Nanobody design against a bacterial Fido domain protein

The starting design is a nanobody that sits against a mostly helical face of its target, a bacterial Fido domain-containing protein. Every structure and binding effect described here is predicted by computation, not measured.

Target: MDKALILALYEDVVAASGGVFGVRDEGLLESALARPLNRFLYEGVDDLLELAATYAVGVARNHPFVDGNKRVAFIALGQFLLDNRVILTASDEEATAMMLSVATGAMDIAMLAEWLRLKSVAL

Starting nanobody: EVQLVESGGGVVQPGRSLRLSCAASGFTLSSNVMHWVRQAPGKGLEWIGNIRLAGITIYNPSLKSLVTISRDDSTNTLYLQMNSLRAEDTAIYYCARSSEFSMFVLNPENADYWGKGTLVTVSS

Predicted starting complex, target first:
């Protein structure tokens, strides 16, 4: 996923919520954005939903932004899936609960990938 | 009170272009995620795309080359430009408002406000 697109979506999240705009750690952002490709190329992960979950967990737990990390994590997840012709069907309430579970460590990448199988459809 | 009113639908020949409008009242378009969604006869909802608060547009990959979403903040009006219309583009077209967290509208529950719809019929 393009870093410029993520930053544009982050700007949108901050505008909606009134949170503080800022990248707290650019290296952690770049690391989170690079991890899905690295998993694909070097770790043999070819499951689209597991790669998408890698984006969400990376952003949610690396905390690269001052505010809005959970929201940006979810938006990055959804945009990655859309770019691969898969659309999320989860409600706002379901998505909020899922991202909280990711942020607290209760849900890992594999668990999130399985959640996504239930909450997405192919275009 | 929030209202969304679509207009600009009608009968159009294949290959032509059409611009739909969605007039919003009771809220500011640029403070919300706004979507265009359509429903062809006998089919489910098809998400066309959205325009987000800062103006970024995101489209259904299947429609990206055929449509453009724009917004006029001075008139609080959302637009859908459709080009090279085909018979399969015959549908009721809706504008809808969602929170920033609802990225797509695949079910009526994904959005909190809907317009009445405007019918586009593409017929030779």
């Amino acid at each position: 996923m393009d870093k410029a697109l993520i930053l544009a979506l982050y700007e949108d999240v901050v505008a909606a919520s009134g949170g503080v705009f800022g990248v707290r750690d650019e290296g952690l952002l770049e690391s989170a954005l690079a991890r899905p490709l690295n998993r694909f190329l070097y770790e043999g992960v070819d499951d689209l939903l597991e790669l998408a979950a890698t984006y969400a967990v990376g952003v949610a737990r690396n905390h690269p932004f001052v505010d809005g990390n959970k929201r940006v994590a979810f938006i990055a997840l959804g945009q990655f899936l859309l770019d691969n012709r898969v659309i999320l069907t989860a409600s706002d309430e379901e998505a909020t609960a899922m991202m909280l579970s990711v942020a607290t460590g209760a849900m890992d990448i594999a668990m999130l990938a399985e959640w996504l199988r239930l909450k997405s459809v192919a275009l | 009170e929030v209202q969304l009113v679509e207009s600009g639908g009608g009968v159009v020949q294949p290959g032509r272009s059409l611009r739909l409008s969605c007039a919003a009242s009771g809220f500011t378009l640029s403070s919300n995620v706004m979507h265009w969604v359509r429903q062809a006869p006998g089919k489910g909802l098809e998400w066309i795309g959205n325009i987000r608060l800062a103006g970024i547009t995101i489209y259904n990959p299947s429609l990206k080359s055929l449509v453009t979403i724009s917004r006029d903040d001075s008139t609080n009006t959302l637009y859908l430009q459709m080009n090279s219309l085909r018979a399969e583009d015959t549908a009721i077209y809706y504008c809808a408002r969602s929170s920033e967290f609802s990225m797509f509208v695949l079910n009526p529950e994904n959005a909190d406000y809907w317009g009445k719809g405007t019918l586009v019929t593409v017929s030779s």

Numbering runs sequentially along each chain, not by an antibody scheme. The binder's CDR2 loop lies along the target helix bearing Asp12, while CDR3 reaches the helix from Arg71 to Leu82 and the stretch from Ile87 to Asp92. Its framework touches target Leu82, Arg85 and Leu123. All changes are to the binder, and each candidate is compared with its parent, the best design so far.

1. L53F and L106R replace a leucine lying against target Ala15 and Ala16 and another against Ile87. The candidate is expected to be a much weaker binder. It cannot be placed reliably on the target, so contacts offer no explanation.

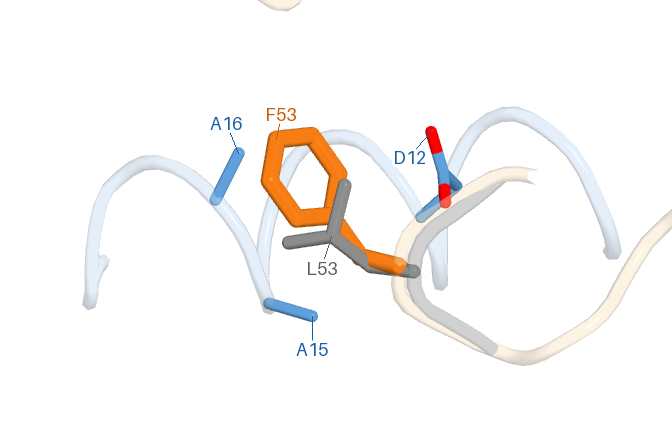
L53F beside target Asp12, Ala15 and Ala16, with the old side chain gray, the new one orange and target residues blue. Each close-up shows one of several predicted models, with close polar atoms joined by dashes; the description keeps to bonds found in a majority of the models.

2. R52S, S102T and L106E alter residues that respectively form a salt bridge with target Asp12, hydrogen-bond to Asp92 and touch Ile87. A much weaker binder is expected. No dependable pose emerges, and the loss cannot be assigned to any one change.

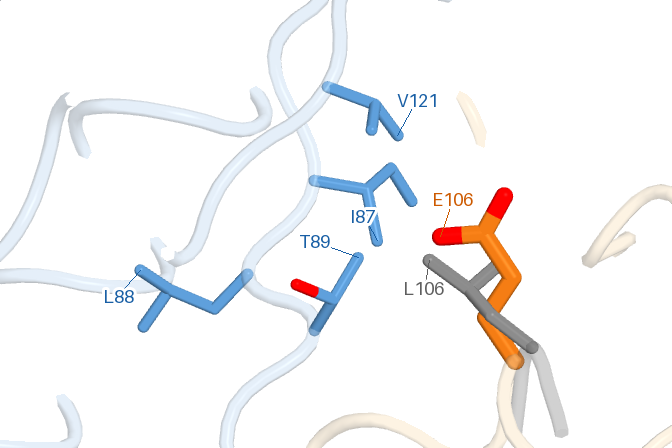
L106E near target Ile87, Leu88 and Thr89.

3. F104H replaces a ring packed against target Gly78, Leu82 and Ile87, while N110E replaces a residue grazing Ala90. This candidate is expected to bind more weakly. Its placement is uncertain, though a more polar ring may suit that hydrophobic patch poorly.

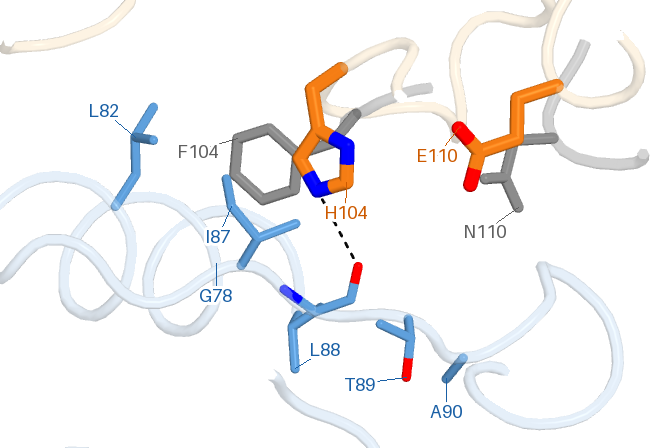
F104H and N110E with target Gly78, Leu82, Ile87 and Ala90.

4. L53R and L106I change the leucines beside target Ala15 and Ala16 and beside Ile87. Predicted binding is about the same, so the starting design remains the parent. Arg53 keeps the backbone hydrogen bond to target Asp12 and the Ala16 contact, while Ile106 touches Ile87 and Thr89. Both seem to do much the same work as before.

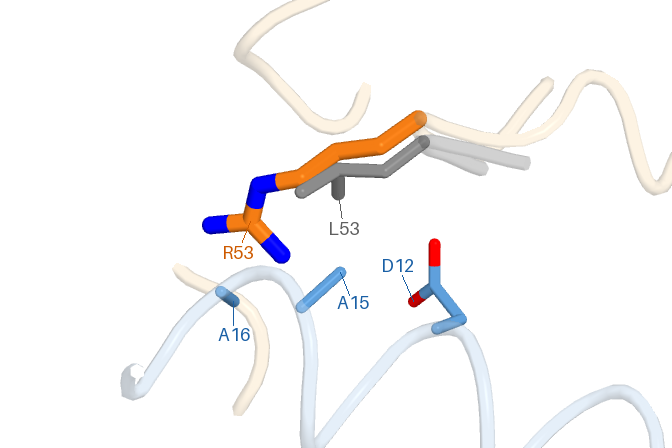
L53R beside target Asp12, Ala15 and Ala16.

5. R52W replaces the arginine salt-bridged to target Asp12, and A54R an alanine whose backbone bonds to the same aspartate. The result is expected to be a stronger binder and becomes the parent. Trp52 covers target Leu9, Asp12, Val13 and Ile75. Arg54 keeps the backbone bond, forms salt bridges with target Glu11 and Asp12, and hydrogen-bonds to the backbone of Ala8. Together they probably add hydrophobic burial while still meeting the acids with a positive charge.

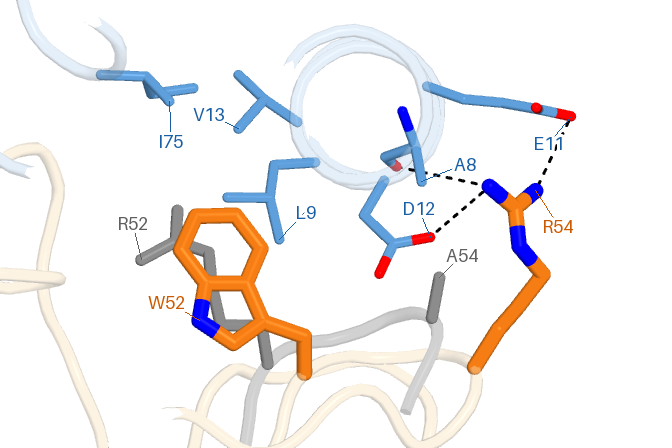
R52W and A54R among target Ala8, Leu9, Glu11, Asp12, Val13 and Ile75.

6. W52R restores arginine where tryptophan covers target Leu9, Asp12, Val13 and Ile75, and I56V shortens a residue touching Ala8 and Leu9. The expectation is a weaker binder. Arg52 regains its salt bridge to target Asp12, but Arg54 loses its own, and Val56 reaches only Ala8. Reduced hydrophobic contact is a likely cost, and the arginines may compete.

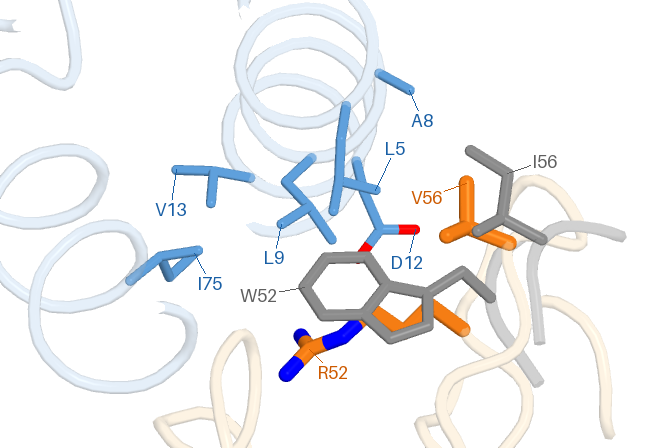
W52R and I56V with target Ala8, Leu9, Asp12, Val13 and Ile75.

7. L53R, V105F and L106Y change a leucine against target Asp12, a valine against Leu88 and Thr89, and a leucine just brushing Ile87 and Leu88. This candidate is expected to be a stronger binder, and all three changes carry forward. Arg53 adds a salt bridge to target Asp12. CDR3 sits differently: Phe105 meets target Val13, Tyr106 lies on Gly78, Gln79 and Leu82 and hydrogen-bonds to Gln79, and binder Phe104 now reaches Ala90 and Ser91. The rings may fit the helices better, but no change is tested alone.

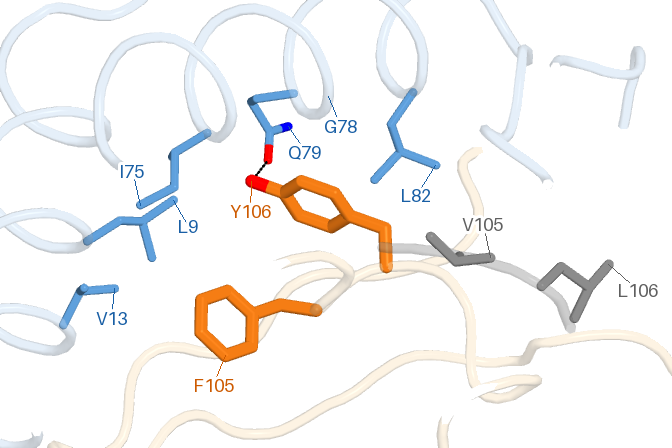
L106Y and V105F near target Val13, Gly78, Gln79 and Leu82, with the old binder laid onto the new pose.

8. R53Y and R54K replace arginines paired with target Asp12 and Glu11, and N107F an asparagine bonded to the backbone of Leu88. Binding is expected to be weaker. Lys54 keeps the Glu11 salt bridge and Phe107 bonds to Leu88 through its own backbone, but Tyr53 lies on target Asp12, Val13 and Ala16 without a charge pair. That loss may contribute.

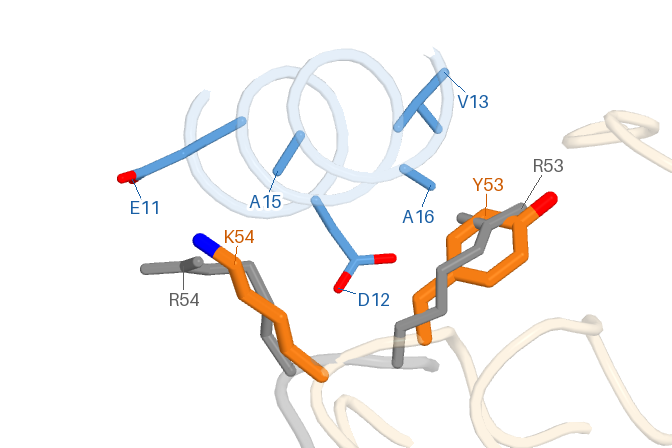
R53Y and R54K beside target Glu11, Asp12, Val13 and Ala16.

9. S102R replaces a serine hydrogen-bonded to target Asp92. No real difference in binding is expected, and the parent stays. Arg102 only skims target Ala16 and forms no salt bridge with Asp92, suggesting that the serine's bond is dispensable.

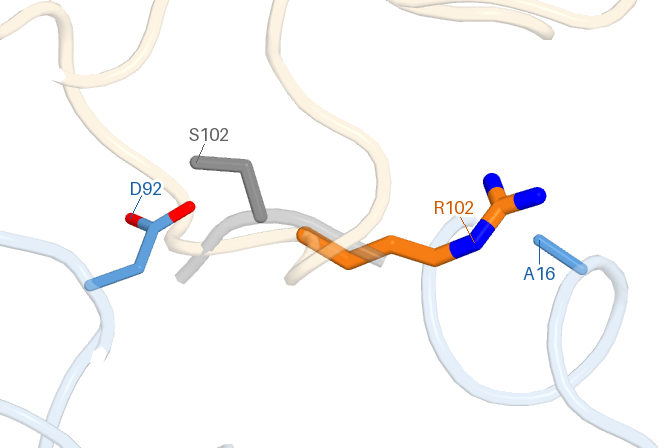
S102R with target Ala16 and Asp92.

10. S102D changes that same partner of target Asp92, and F104Y adds a hydroxyl to the ring lying among target Phe74, Leu88, Ala90, Ser91, Asp92 and Ala95. The candidate is expected to match the parent and is not kept. Tyr104 retains the packing and hydrogen-bonds to the Ala90 backbone, while Asp102 sits near the like charge of target Asp92. A gain and a penalty may cancel.

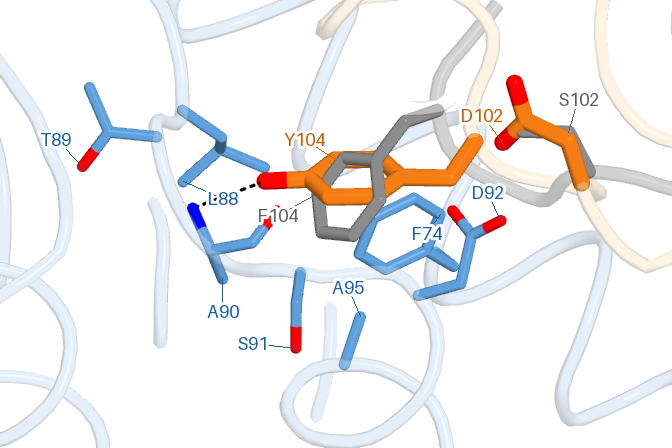
F104Y and S102D among target Phe74, Leu88, Ala90, Asp92 and Ala95.

11. W52I and I58N replace the tryptophan on target Leu9 and Asp12 and the isoleucine on Leu5. Here a much weaker binder is expected. The nanobody shifts, with Ile52 touching only Asp12, Asn58 hardly reaching Gln79 and Leu82, and Arg53 losing its backbone bond to Asp12. Hydrophobic contact with the target's leucines probably helps hold CDR2 in place.

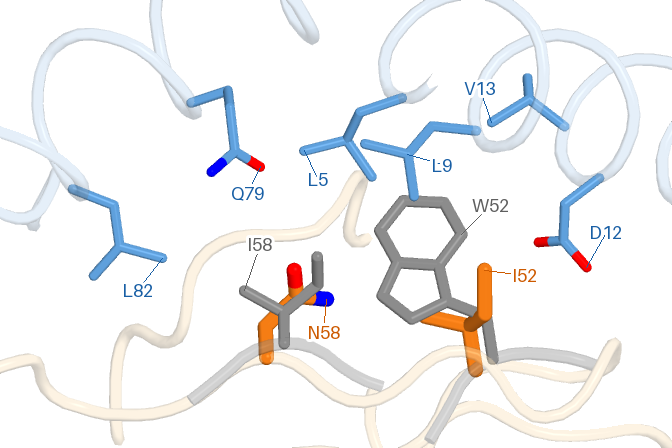
W52I and I58N with target Leu5, Leu9, Asp12, Gln79 and Leu82.

12. W52V, R53L and S102N alter the ring on target Leu9 and Asp12, the salt bridge to Asp12 and the hydrogen bond to Asp92. This combination is expected to be a much weaker binder. Val52 keeps the same neighbors, but Leu53 cannot pair charges, Asn102 scarcely meets Asp92, and the pose moves. Since Ser102 seems replaceable in candidate 9, the CDR2 changes are the likelier cause.

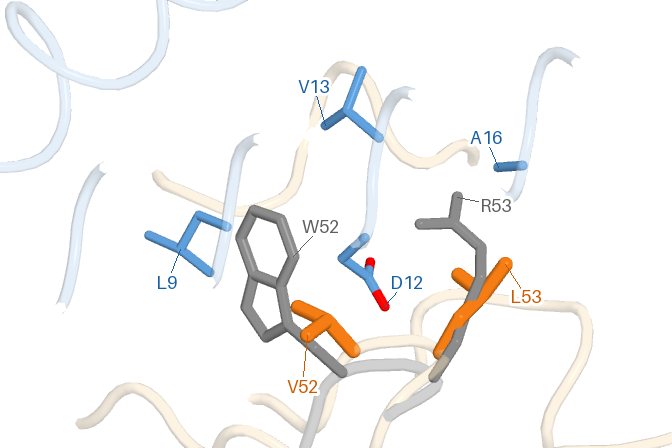
R53L and W52V beside target Leu9, Asp12, Val13 and Ala16.

13. W52R and Y106I replace the rings on target Leu9 and Asp12 and on Gly78, Gln79 and Leu82. Much weaker binding is expected. Arg52 touches Leu9 and pairs with Asp12 while binder Arg53 loses that salt bridge, again suggesting competition. Ile106 touches target Leu82 and Ile87 but cannot replace the hydroxyl's bond to Gln79, which may add to the cost.

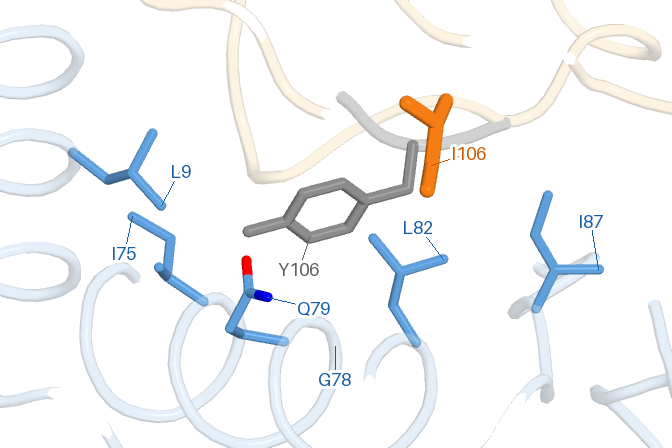
Y106I near target Gly78, Gln79, Leu82 and Ile87.

14. W52M changes the tryptophan on target Leu9 and Asp12, and F101E a residue with no lasting target contact in this parent. The candidate is expected to be a weaker binder. Met52 keeps both neighbors, but binder Ile58 leaves target Leu5. A flexible chain may support CDR2 less well than a broad ring, though the added acid could also matter.

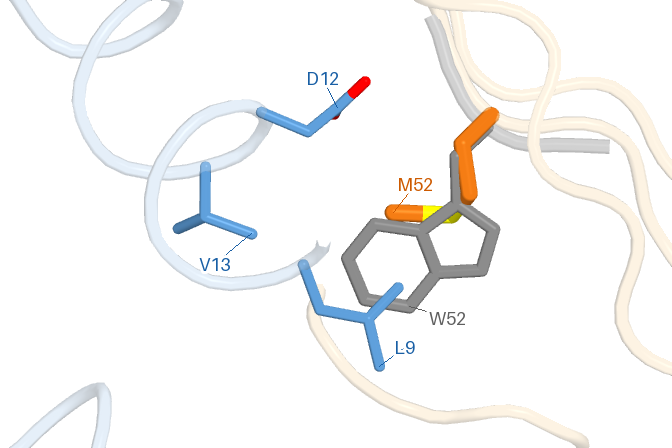
W52M beside target Leu9, Asp12 and Val13.

15. N110S shortens a residue in light contact with target Ala90, Ser91 and Asp92. Expected binding is essentially unchanged, and the parent stays. Ser110 just reaches Asp92, consistent with a position that contributes little in this parent.

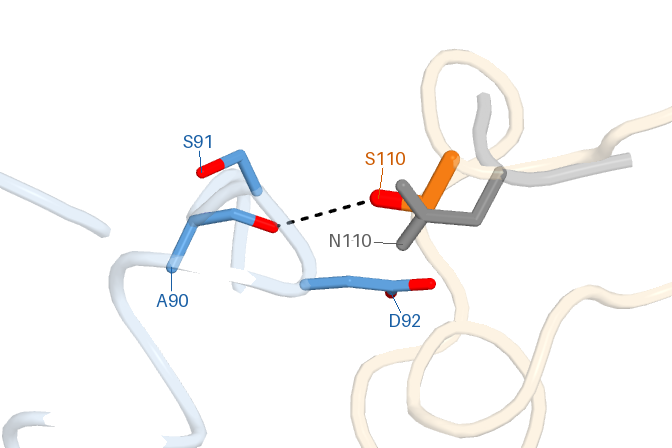
N110S near target Ala90, Ser91 and Asp92.

16. F104L replaces the ring lying between target Phe74 and the segment around Ala90, and N107F the asparagine bonded to the Leu88 backbone. The candidate is expected to be neither stronger nor weaker and is set aside. Leu104 only grazes Phe74, while Phe107 rests on target Ile87 and Thr89, perhaps making up for the lost packing.

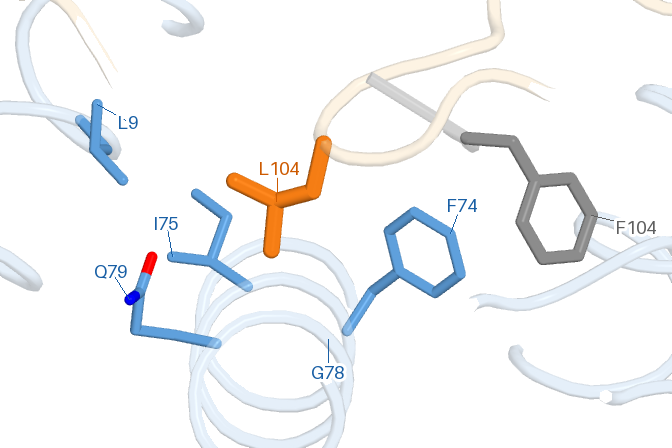
F104L near target Phe74, Ile75 and Gly78, with the old binder laid onto the new pose.

17. F104Q puts an amide in place of the ring among target Phe74, Leu88, Ala90, Ser91, Asp92 and Ala95. A stronger binder is expected, and it becomes the parent. Gln104 still packs against Leu88, Ala90 and Ala95, and hydrogen-bonds to Asp92 and the Ala90 backbone. Binder Phe105 also gains contact with target Ile75. This lone change earns the credit, probably because it satisfies polar groups that phenylalanine can only cover.

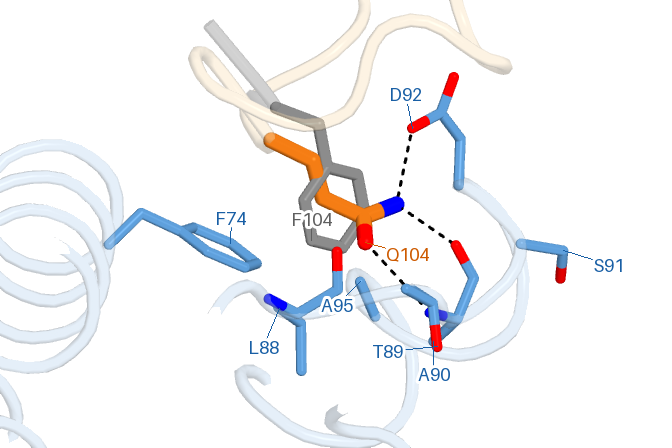
F104Q among target Phe74, Leu88, Ala90, Asp92 and Ala95.

18. T57I, F105V and N110D change a threonine without a stable target contact, the ring on target Val13 and Ile75, and an asparagine now hydrogen-bonded to Asp92. This candidate is expected to be a weaker binder. Neither Ile57 nor Val105 keeps a hold on the target, and Asp110 brings negative charge close to Asp92. Lost packing and repulsion are both plausible causes.

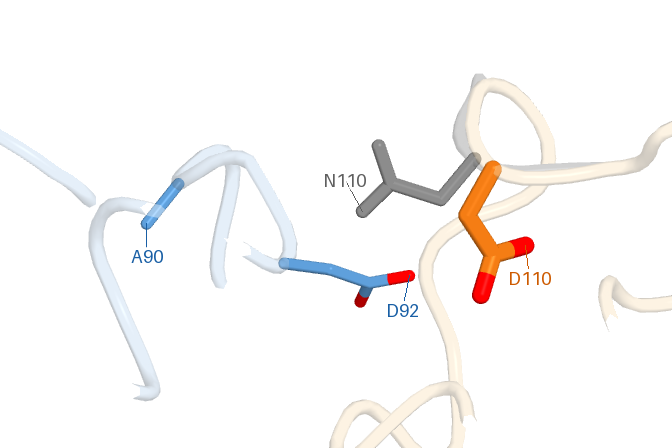
N110D beside target Ala90 and Asp92.

The best design is candidate 17, which carries R52W, L53R, A54R, F104Q, V105F and L106Y and is expected to be a much stronger binder than the start. Its interface is predicted with confidence.

Final nanobody: EVQLVESGGGVVQPGRSLRLSCAASGFTLSSNVMHWVRQAPGKGLEWIGNIWRRGITIYNPSLKSLVTISRDDSTNTLYLQMNSLRAEDTAIYYCARSSEFSMQFYNPENADYWGKGTLVTVSS

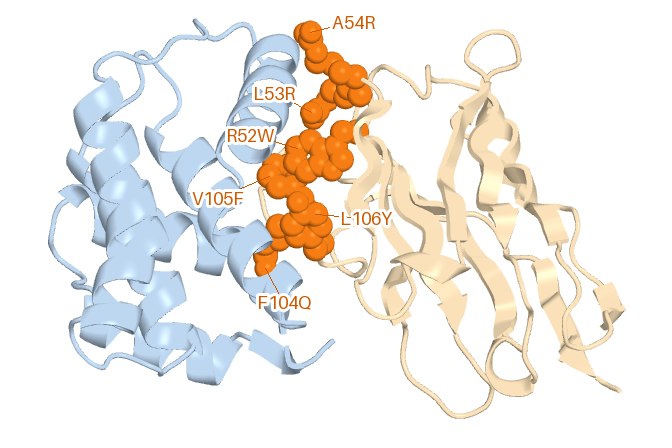
The whole final complex, with the target pale blue, the binder pale orange and side chains that differ from the start as orange spheres.

In CDR2, the predictions favor hydrophobic cover combined with positive charge. Binder Trp52, Ile56 and Ile58 cover the target's Leu5, Ala8 and Leu9, while Arg53 and Arg54 pair with Asp12 and Glu11 and bond to Asp12 through their backbones. Every candidate that gives up Trp52 is predicted to be weaker, though each also carries other changes.

In CDR3, they favor aromatic rings on the helices, with Phe105 against target Val13 and Ile75 and Tyr106 against Gly78, Gln79 and Leu82. In that arrangement, position 104 does best with glutamine, a neutral hydrogen-bonding partner for target Ala90 and Asp92, while position 102 is tolerant. With the caution that grouped changes share the blame, the predictions argue against shrinking the rings at 52, 105 and 106, crowding target Asp12 with another arginine at 52, making position 58 polar, or placing an acid at 110 beside target Asp92.